# Changes to a minibinder against an Escherichia coli LprI family protein

The target was a lysozyme inhibitor LprI family protein from Escherichia coli.

Target sequence: MQYKAEKLSAIVDKERALYLKKAKDRMRELYKDPEYQRMHEISEKEVIKKIDISDNAFKKYRKNQCDAAYNYWDGHYKIFKYHECYIRITQNRTHEIWNDFLTYPDSTPPILPEPQFRPMPD

Starting binder sequence: QSDSKLTPEERQLREGRKLAEKIAKGEITEFSEYAKAKGITDDEAAQLVLLYLIQSNLFSEENEAVLDFLLAH

The predicted pose of the binder on its target:
């Protein structure tokens, strides 16, 4: 249980990092079009900076929330509840990144698949 | 199915599956072995494996070995 939970925590964080990278890559690709750059209020650098600031804020949120969950629970539940918190909110965050940056308003397939929500492993 | 009928995403998944199979069989021991042959970076090779794993059964015996490789590299 704990070894699989640690592995799942690591992989969902890598998933978040991948989706974040693809979101930034999409923004960079969009800004290669001079018409896109002309029509949008903020620059490519400013968009990338906002995405990075948001991700740093998320990582701080995750650490504090899951450390508090660890502290609240007793004994052998501490590690389980830490990873449950970590896995849950990281997967939610990946879905937000996907929804906001990696989808299209029409039926065009998303740039990456809709993130799956994996439960704590048995 | 031919590559000409696959979307870019389907091609990435196919490549990730092929790389994952090589890792599971022990045919490569570093991402650079695959990456150099394909003209991509080690990080891009790792991303292909990650894309495959997140769309698969992470804890099957074969895929758990691939997962362990990814986390170690």
């Amino acid at each position: 249980m704990q070894y699989k939970a640690e592995k799942l925590s690591a992989i969902v964080d890598k998933e978040r990092a991948l989706y974040l990278k693809k979101a930034k890559d999409r923004m960079r690709e969009l800004y290669k079009d001079p018409e896109y750059q002309r029509m949008h209020e903020i620059s490519e650098k400013e968009v990338i900076k906002k995405i990075d600031i948001s991700d740093n804020a998320f990582k701080k949120y995750r650490k504090n929330q899951c450390d508090a969950a660890y502290n609240y629970w007793d004994g052998h539940y501490k590690i389980f509840k830490y990873h449950e918190c970590y896995i849950r909110i990281t997967q939610n965050r990946t879905h937000e990144i996907w929804n906001d940056f990696l989808t299209y308003p029409d039926s065009t397939p998303p740039i990456l698949p809709e993130p799956q929500f994996r439960p704590m492993p048995d | 199915q031919s590559d000409s009928k696959l979307t870019p995403e389907e091609r990435q998944l196919r490549e990730g599956r092929k790389l994952a199979e090589k890792i599971a069989k022990g045919e490569i021991t570093e991402f650079s072995e695959y990456a150099k042959a394909k003209g991509i970076t080690d990080d891009e090779a790792a991303q292909l494996v990650l894309l495959y794993l997140i769309q698969s059964n992470l804890f099957s015996e074969e895929n758990e070995a691939v997962l362990d490789f990814l986390l170690a590299h």

All structures and binding outcomes here were computed, and none was measured.

## E9A

The E9A mutant was predicted to bind better than the starting design. In binder helix 1, glutamate had only grazed target P110 and I111, whereas alanine rested against target L112 and P113. Nearby, binder T7 reached target P109, binder Q12 hydrogen-bonded to the backbone of target I111, and binder L51 met target L112, although binder L58 left target R118.

A small, uncharged side chain probably let the helix settle against this nonpolar, proline-rich loop. The mutant became the parent, the design on which further changes were made.

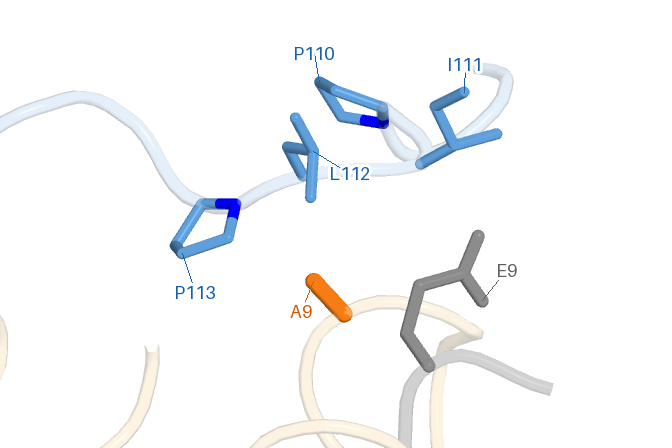
E9A beside target P110, I111, L112 and P113, with the old side chain in gray, the new one in orange and target residues in blue. Dashes in these pictures mark polar contacts in a single prediction; a bond that most other predictions lack is treated as absent in the text.

## K25S

Predicted affinity was about the same with K25S. Neither lysine nor serine held a steady contact with the target from this helix 1 position, so there seemed little to gain or lose. The parent was kept.

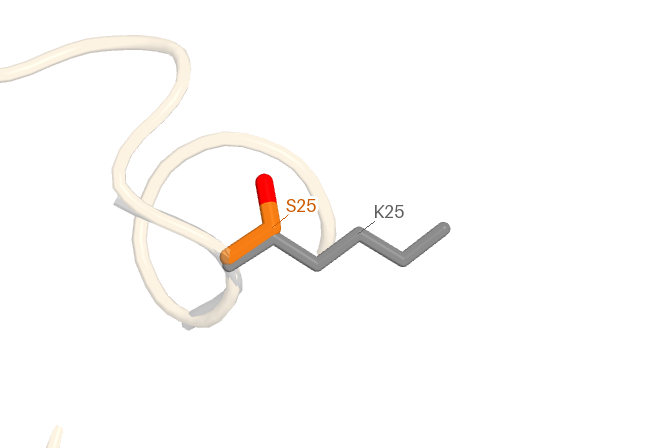
K25S, with no target residue near enough to draw.

## S56A

S56A was expected to hurt binding. Serine, in the binder loop after helix 3, had shared a backbone hydrogen bond with target R118, which alanine hardly reached. Alanine has the same backbone groups, so the serine side chain may have helped shape the loop for that bond. The change was dropped.

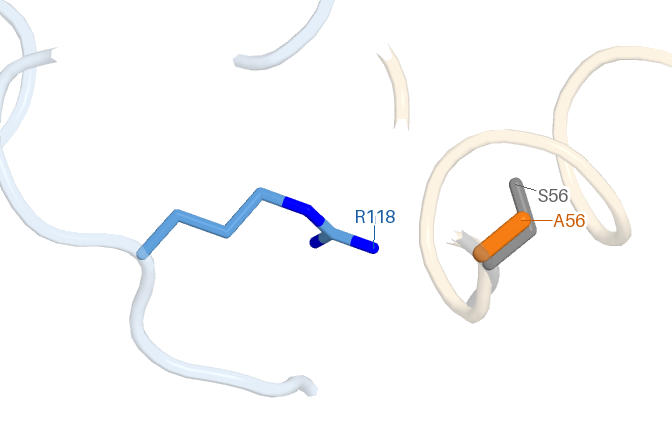
S56A next to target R118.

## L50H and Q55S

The mutant combining L50H and Q55S was predicted to bind far worse than the parent and was discarded. In helix 3, binder L50 had lain against target I11, K14 and L18, while binder Q55 had touched target P113 and hydrogen-bonded to target Q116.

The mutant could not be placed reliably on the target, leaving its contacts unknown. Polar histidine may have suited the greasy patch poorly, and serine may have been too short, but neither change was tested alone.

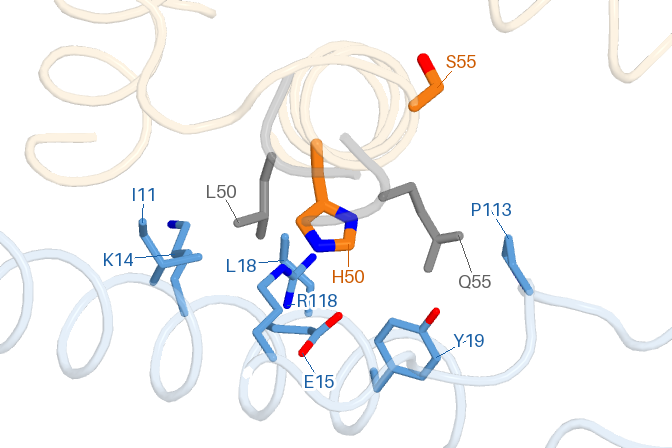
L50H and Q55S with target I11, K14, E15, L18, Y19, P113 and R118.

## L13F

L13F left predicted affinity essentially unchanged. Leucine in helix 1 had touched target P113, while phenylalanine found no lasting partner. Binder T7 and A9 also lost their contacts with that target loop, so the contacts did not explain the neutral result. The parent retained leucine.

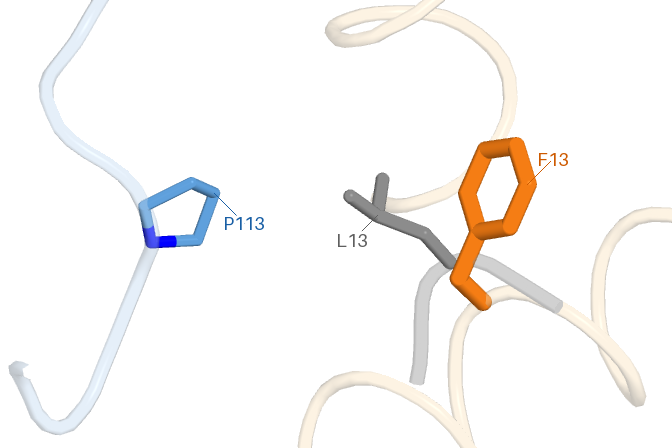
L13F near target P113.

## L70W

L70W was expected neither to help nor to hurt. Leucine in helix 4 had just brushed target I11, and the larger tryptophan lay against both I11 and target K14. However, binder L53, I54 and L58 all came away from target I11, suggesting that the ring merely traded one set of contacts for another. The change was not kept.

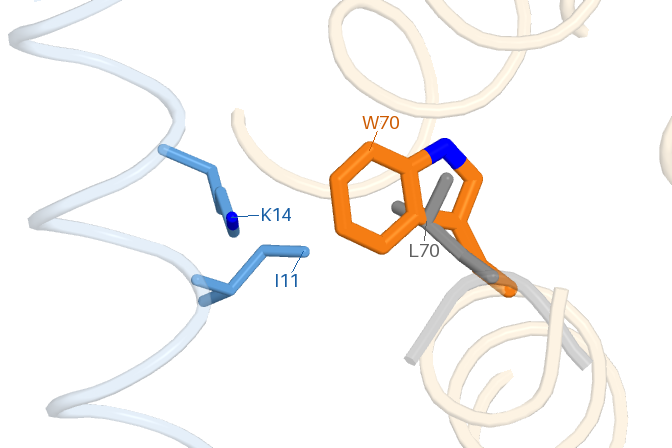
L70W with target I11 and K14.

## P8K and F59I

Predicted affinity was much lower with P8K and F59I together. Binder P8 had skimmed target I111, and lysine made no stable contact there. In the binder loop, F59 had touched target K4 and P121, whereas isoleucine met target I11 and R118.

The binder shifted, and its T7 and A9 left the target's proline-rich loop. Losing the aromatic ring may have contributed, but its effect could not be separated from that of replacing proline in helix 1. The parent stayed.

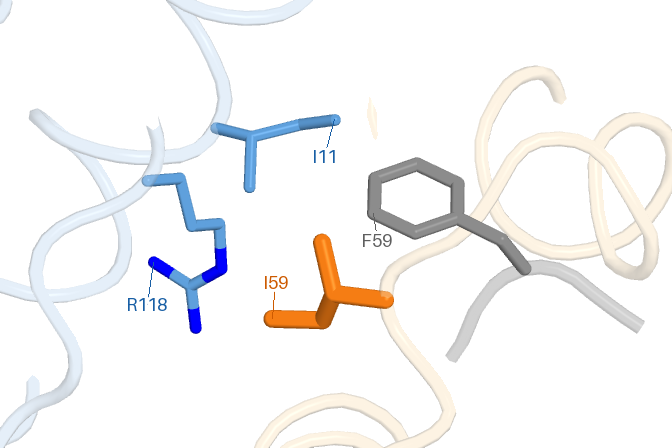
F59I with target I11 and R118, the old binder overlaid on the new pose.

## E61D

The E61D mutant was predicted to bind about as well as the parent. The change shortened a helix 4 side chain while preserving its negative charge, and neither version engaged the target consistently. It was not carried forward.

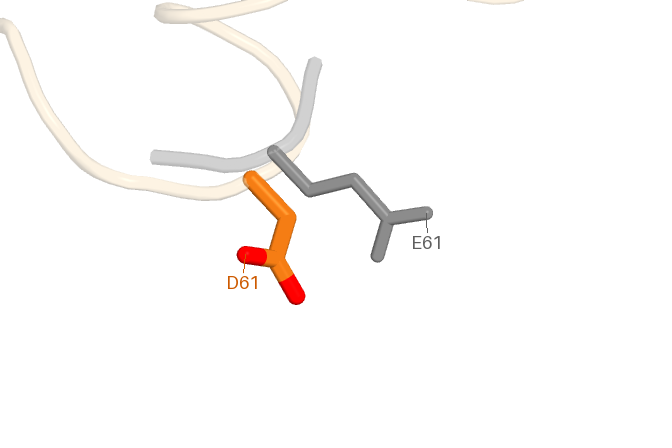
E61D, with no target residue within drawing distance.

## L53G

L53G was expected to hurt badly and was rejected. Leucine in helix 3 had contacted target I11 and made a backbone hydrogen bond with target R118, and glycine kept neither. Binder L70 and L71 moved onto target I11 as binder I54 left it, and binder Q12 lost its bond to target I111. Glycine makes helices more flexible, so a loosened backbone may have mattered more than the missing leucine contact.

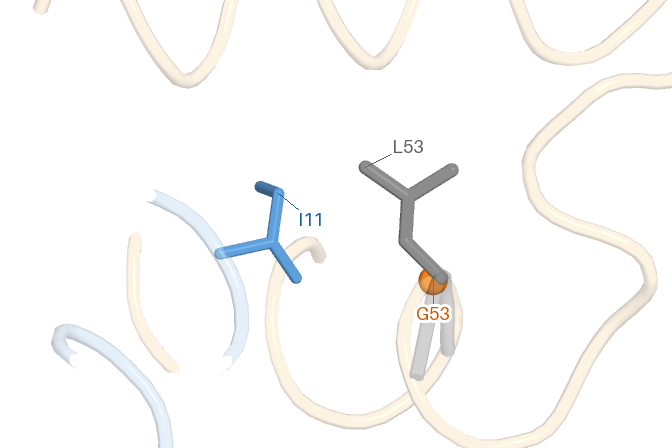
L53G beside target I11.

## I54V

With I54V, predicted affinity was higher than the parent's. Valine preserved what isoleucine had done in helix 3, touching target I11 and E15 and making a backbone hydrogen bond with target R118. Elsewhere, binder L53 lost its bond to target R118, and binder Q55 no longer packed against target Q116.

The smaller branched side chain may have fitted more easily, though the contacts offered no clear explanation. The new parent carried E9A and I54V.

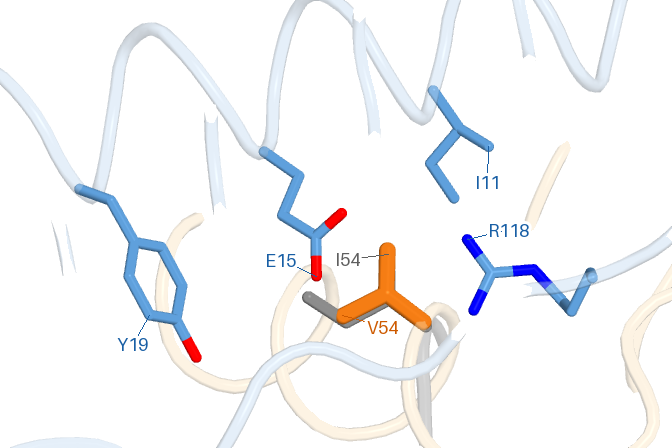
I54V among target I11, E15, Y19 and R118.

## L13F and L71I

Pairing L13F with L71I gave a mutant predicted to bind worse. Phenylalanine again lost target P113, and binder A9 and Q12 lost their hold on the same loop. In helix 4, isoleucine kept leucine's contacts with target K7 and A10 but missed target K14.

L13F alone had been neutral in the previous parent, which pointed tentatively to L71I or to the combination. Neither change was adopted.

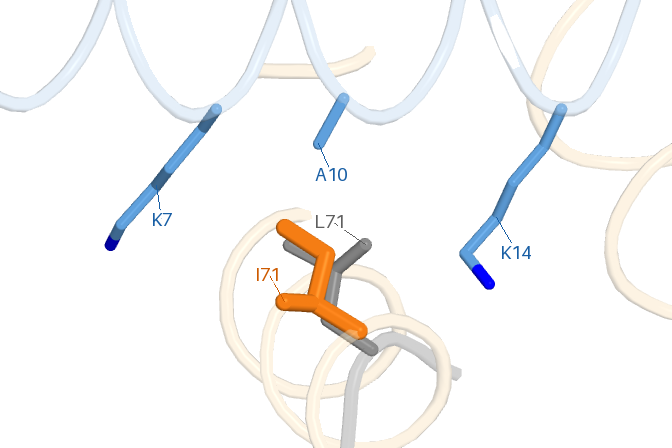
L71I with target K7, A10 and K14.

## K5G and L67I

Together, K5G and L67I were expected to help. Binder position 5, in a loop, had no persistent target contact before or after. In helix 4, binder L67 had touched target K7 and I11, while isoleucine touched only I11.

Binder F59 left target K4 and gained target R118 and P119. Binder Q55 gained a backbone hydrogen bond with target R118 as binder V54 lost one. This rearrangement may have supplied the benefit, but neither change could be credited alone. Both joined E9A and I54V in the parent.

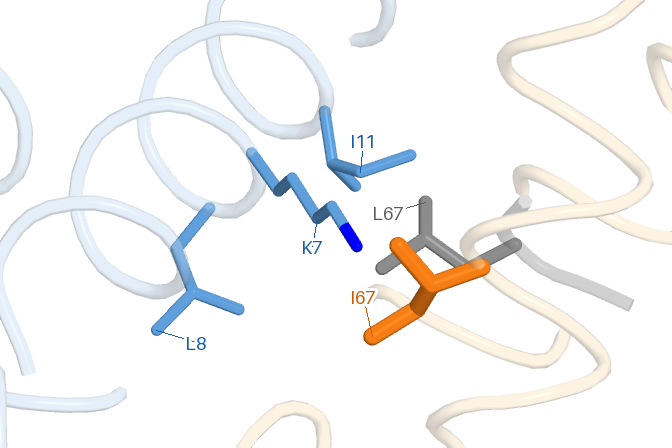
L67I with target K7, L8 and I11.

## A9I and L71H

The A9I and L71H mutant had far lower predicted affinity and was set aside. Isoleucine kept alanine's contacts with target L112 and P113 and added target P110, but binder T7 and L13 lost touch with that loop. Binder L71 had spanned target K7, I11 and K14, whereas histidine reached only K7. Crowding at position 9, lost nonpolar contact at position 71, or both could have been responsible.

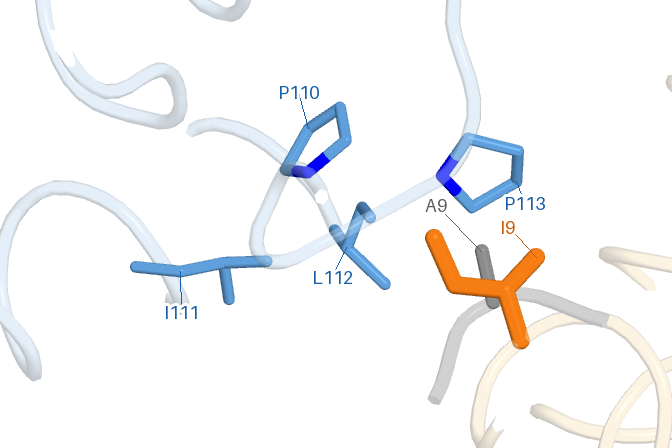
A9I beside target P110, I111, L112 and P113.

## L70V and L71P

L70V with L71P was predicted to bind much worse. The two leucines had together covered target K7, I11 and K14. The mutant sat in a different orientation, with valine making a backbone hydrogen bond to target K14 and proline holding no steady contact. Proline lacks the backbone NH that a helix uses and may have distorted the end of helix 4, although its effect was not isolated. The parent was retained.

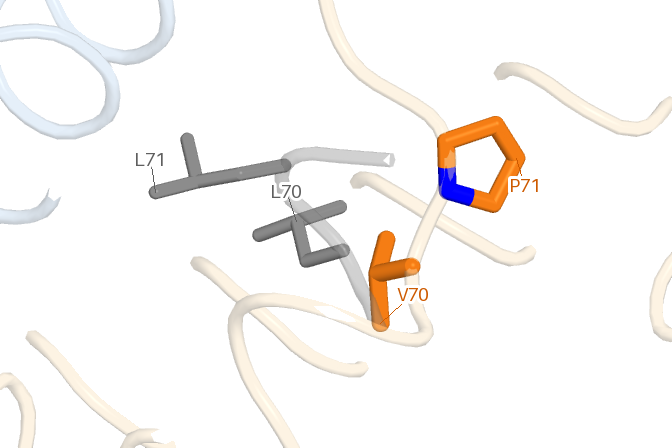
L70V and L71P, with the old binder overlaid on the new pose and no target residue close enough to show.

## L50F and V54A

L50F and V54A were jointly expected to hurt a great deal. Phenylalanine kept leucine's contacts with target I11, K14 and L18 and added target E15, while binder position 54 moved from E15 to target Q116.

The binder slid, and its T7 and A9 lost the target loop. Binder D43 formed a salt bridge with target K21 but also approached the like-charged target D25. Redistributing bulk along helix 3 probably upset its fit, and both changes were dropped.

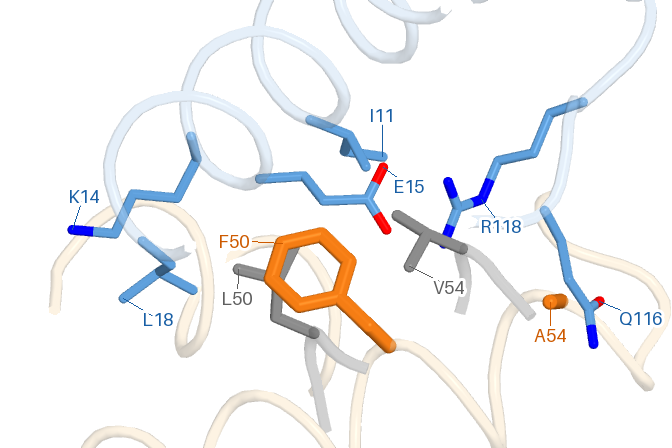
L50F and V54A with target I11, K14, E15, L18, Q116 and R118.

## L51Q

L51Q alone made predicted affinity far lower. Leucine in helix 3 had bridged target L18 and Y19, in a helix, and target L112 and P113, in the loop. Glutamine retained only L18, and binder T7, A9 and Q12 each lost a loop contact. A polar amide likely suited this largely nonpolar junction poorly. The parent kept leucine.

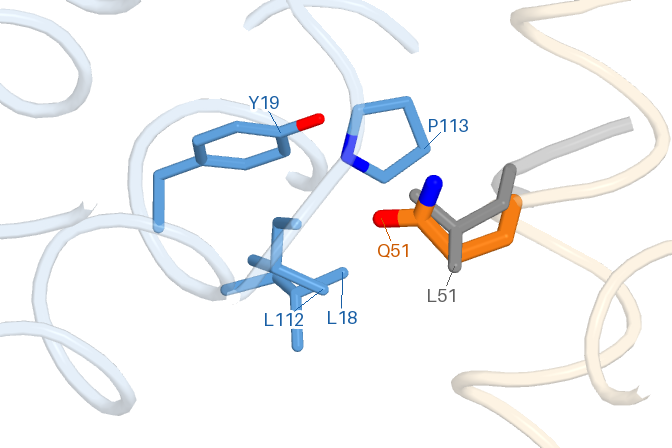
L51Q among target L18, Y19, L112 and P113.

## L53A

L53A made no appreciable difference to predicted affinity and was not adopted. In this parent, leucine only grazed target I11, and alanine had no regular contact. Alanine favors helices, so the contrast with L53G suggested that the position needed helix stability more than bulk, though the two mutants had different parents.

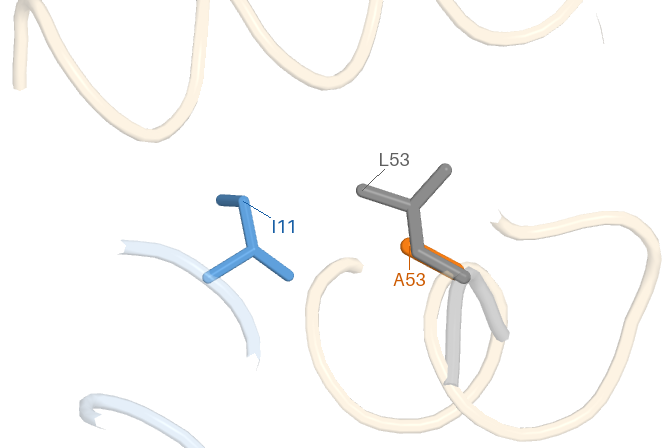
L53A near target I11.

## The resulting design

The best design carried K5G, E9A, I54V and L67I. It was predicted to bind far better than the starting binder, with a confidently modelled interface.

Final binder sequence: QSDSGLTPAERQLREGRKLAEKIAKGEITEFSEYAKAKGITDDEAAQLVLLYLVQSNLFSEENEAVIDFLLAH

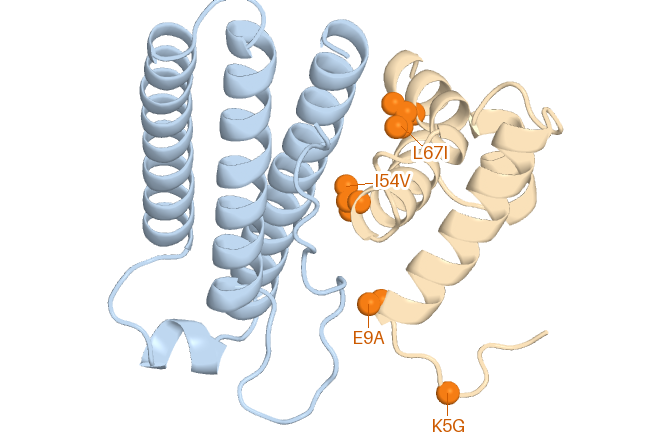
The whole final complex, with the target in pale blue, the binder in pale orange and side chains that differ from the start as orange spheres.

## What the target wants from a binder

The predictions favored aliphatic side chains along the target helix bearing I11, K14 and L18: leucine at binder positions 50, 51 and 71, valine at 54 and, tested only alongside K5G, isoleucine at 67. Binder L51, linking that helix to the target's proline-rich loop, had the clearest need for a nonpolar side chain.

Against that loop, the predictions favored small, uncharged alanine at binder position 9, serine at 56 beside target R118, and probably an aromatic ring at 59. Binder E64 and D68 formed modelled salt bridges with target K4 and K7, respectively, but were never varied.

The predictions argued most directly against glutamine at binder position 51, glycine at 53 and alanine at 56. Histidine or phenylalanine at 50 and replacements for leucine at 71 also looked unfavorable, though only in paired changes. Larger aromatic side chains at 13 and 70 brought no predicted gain.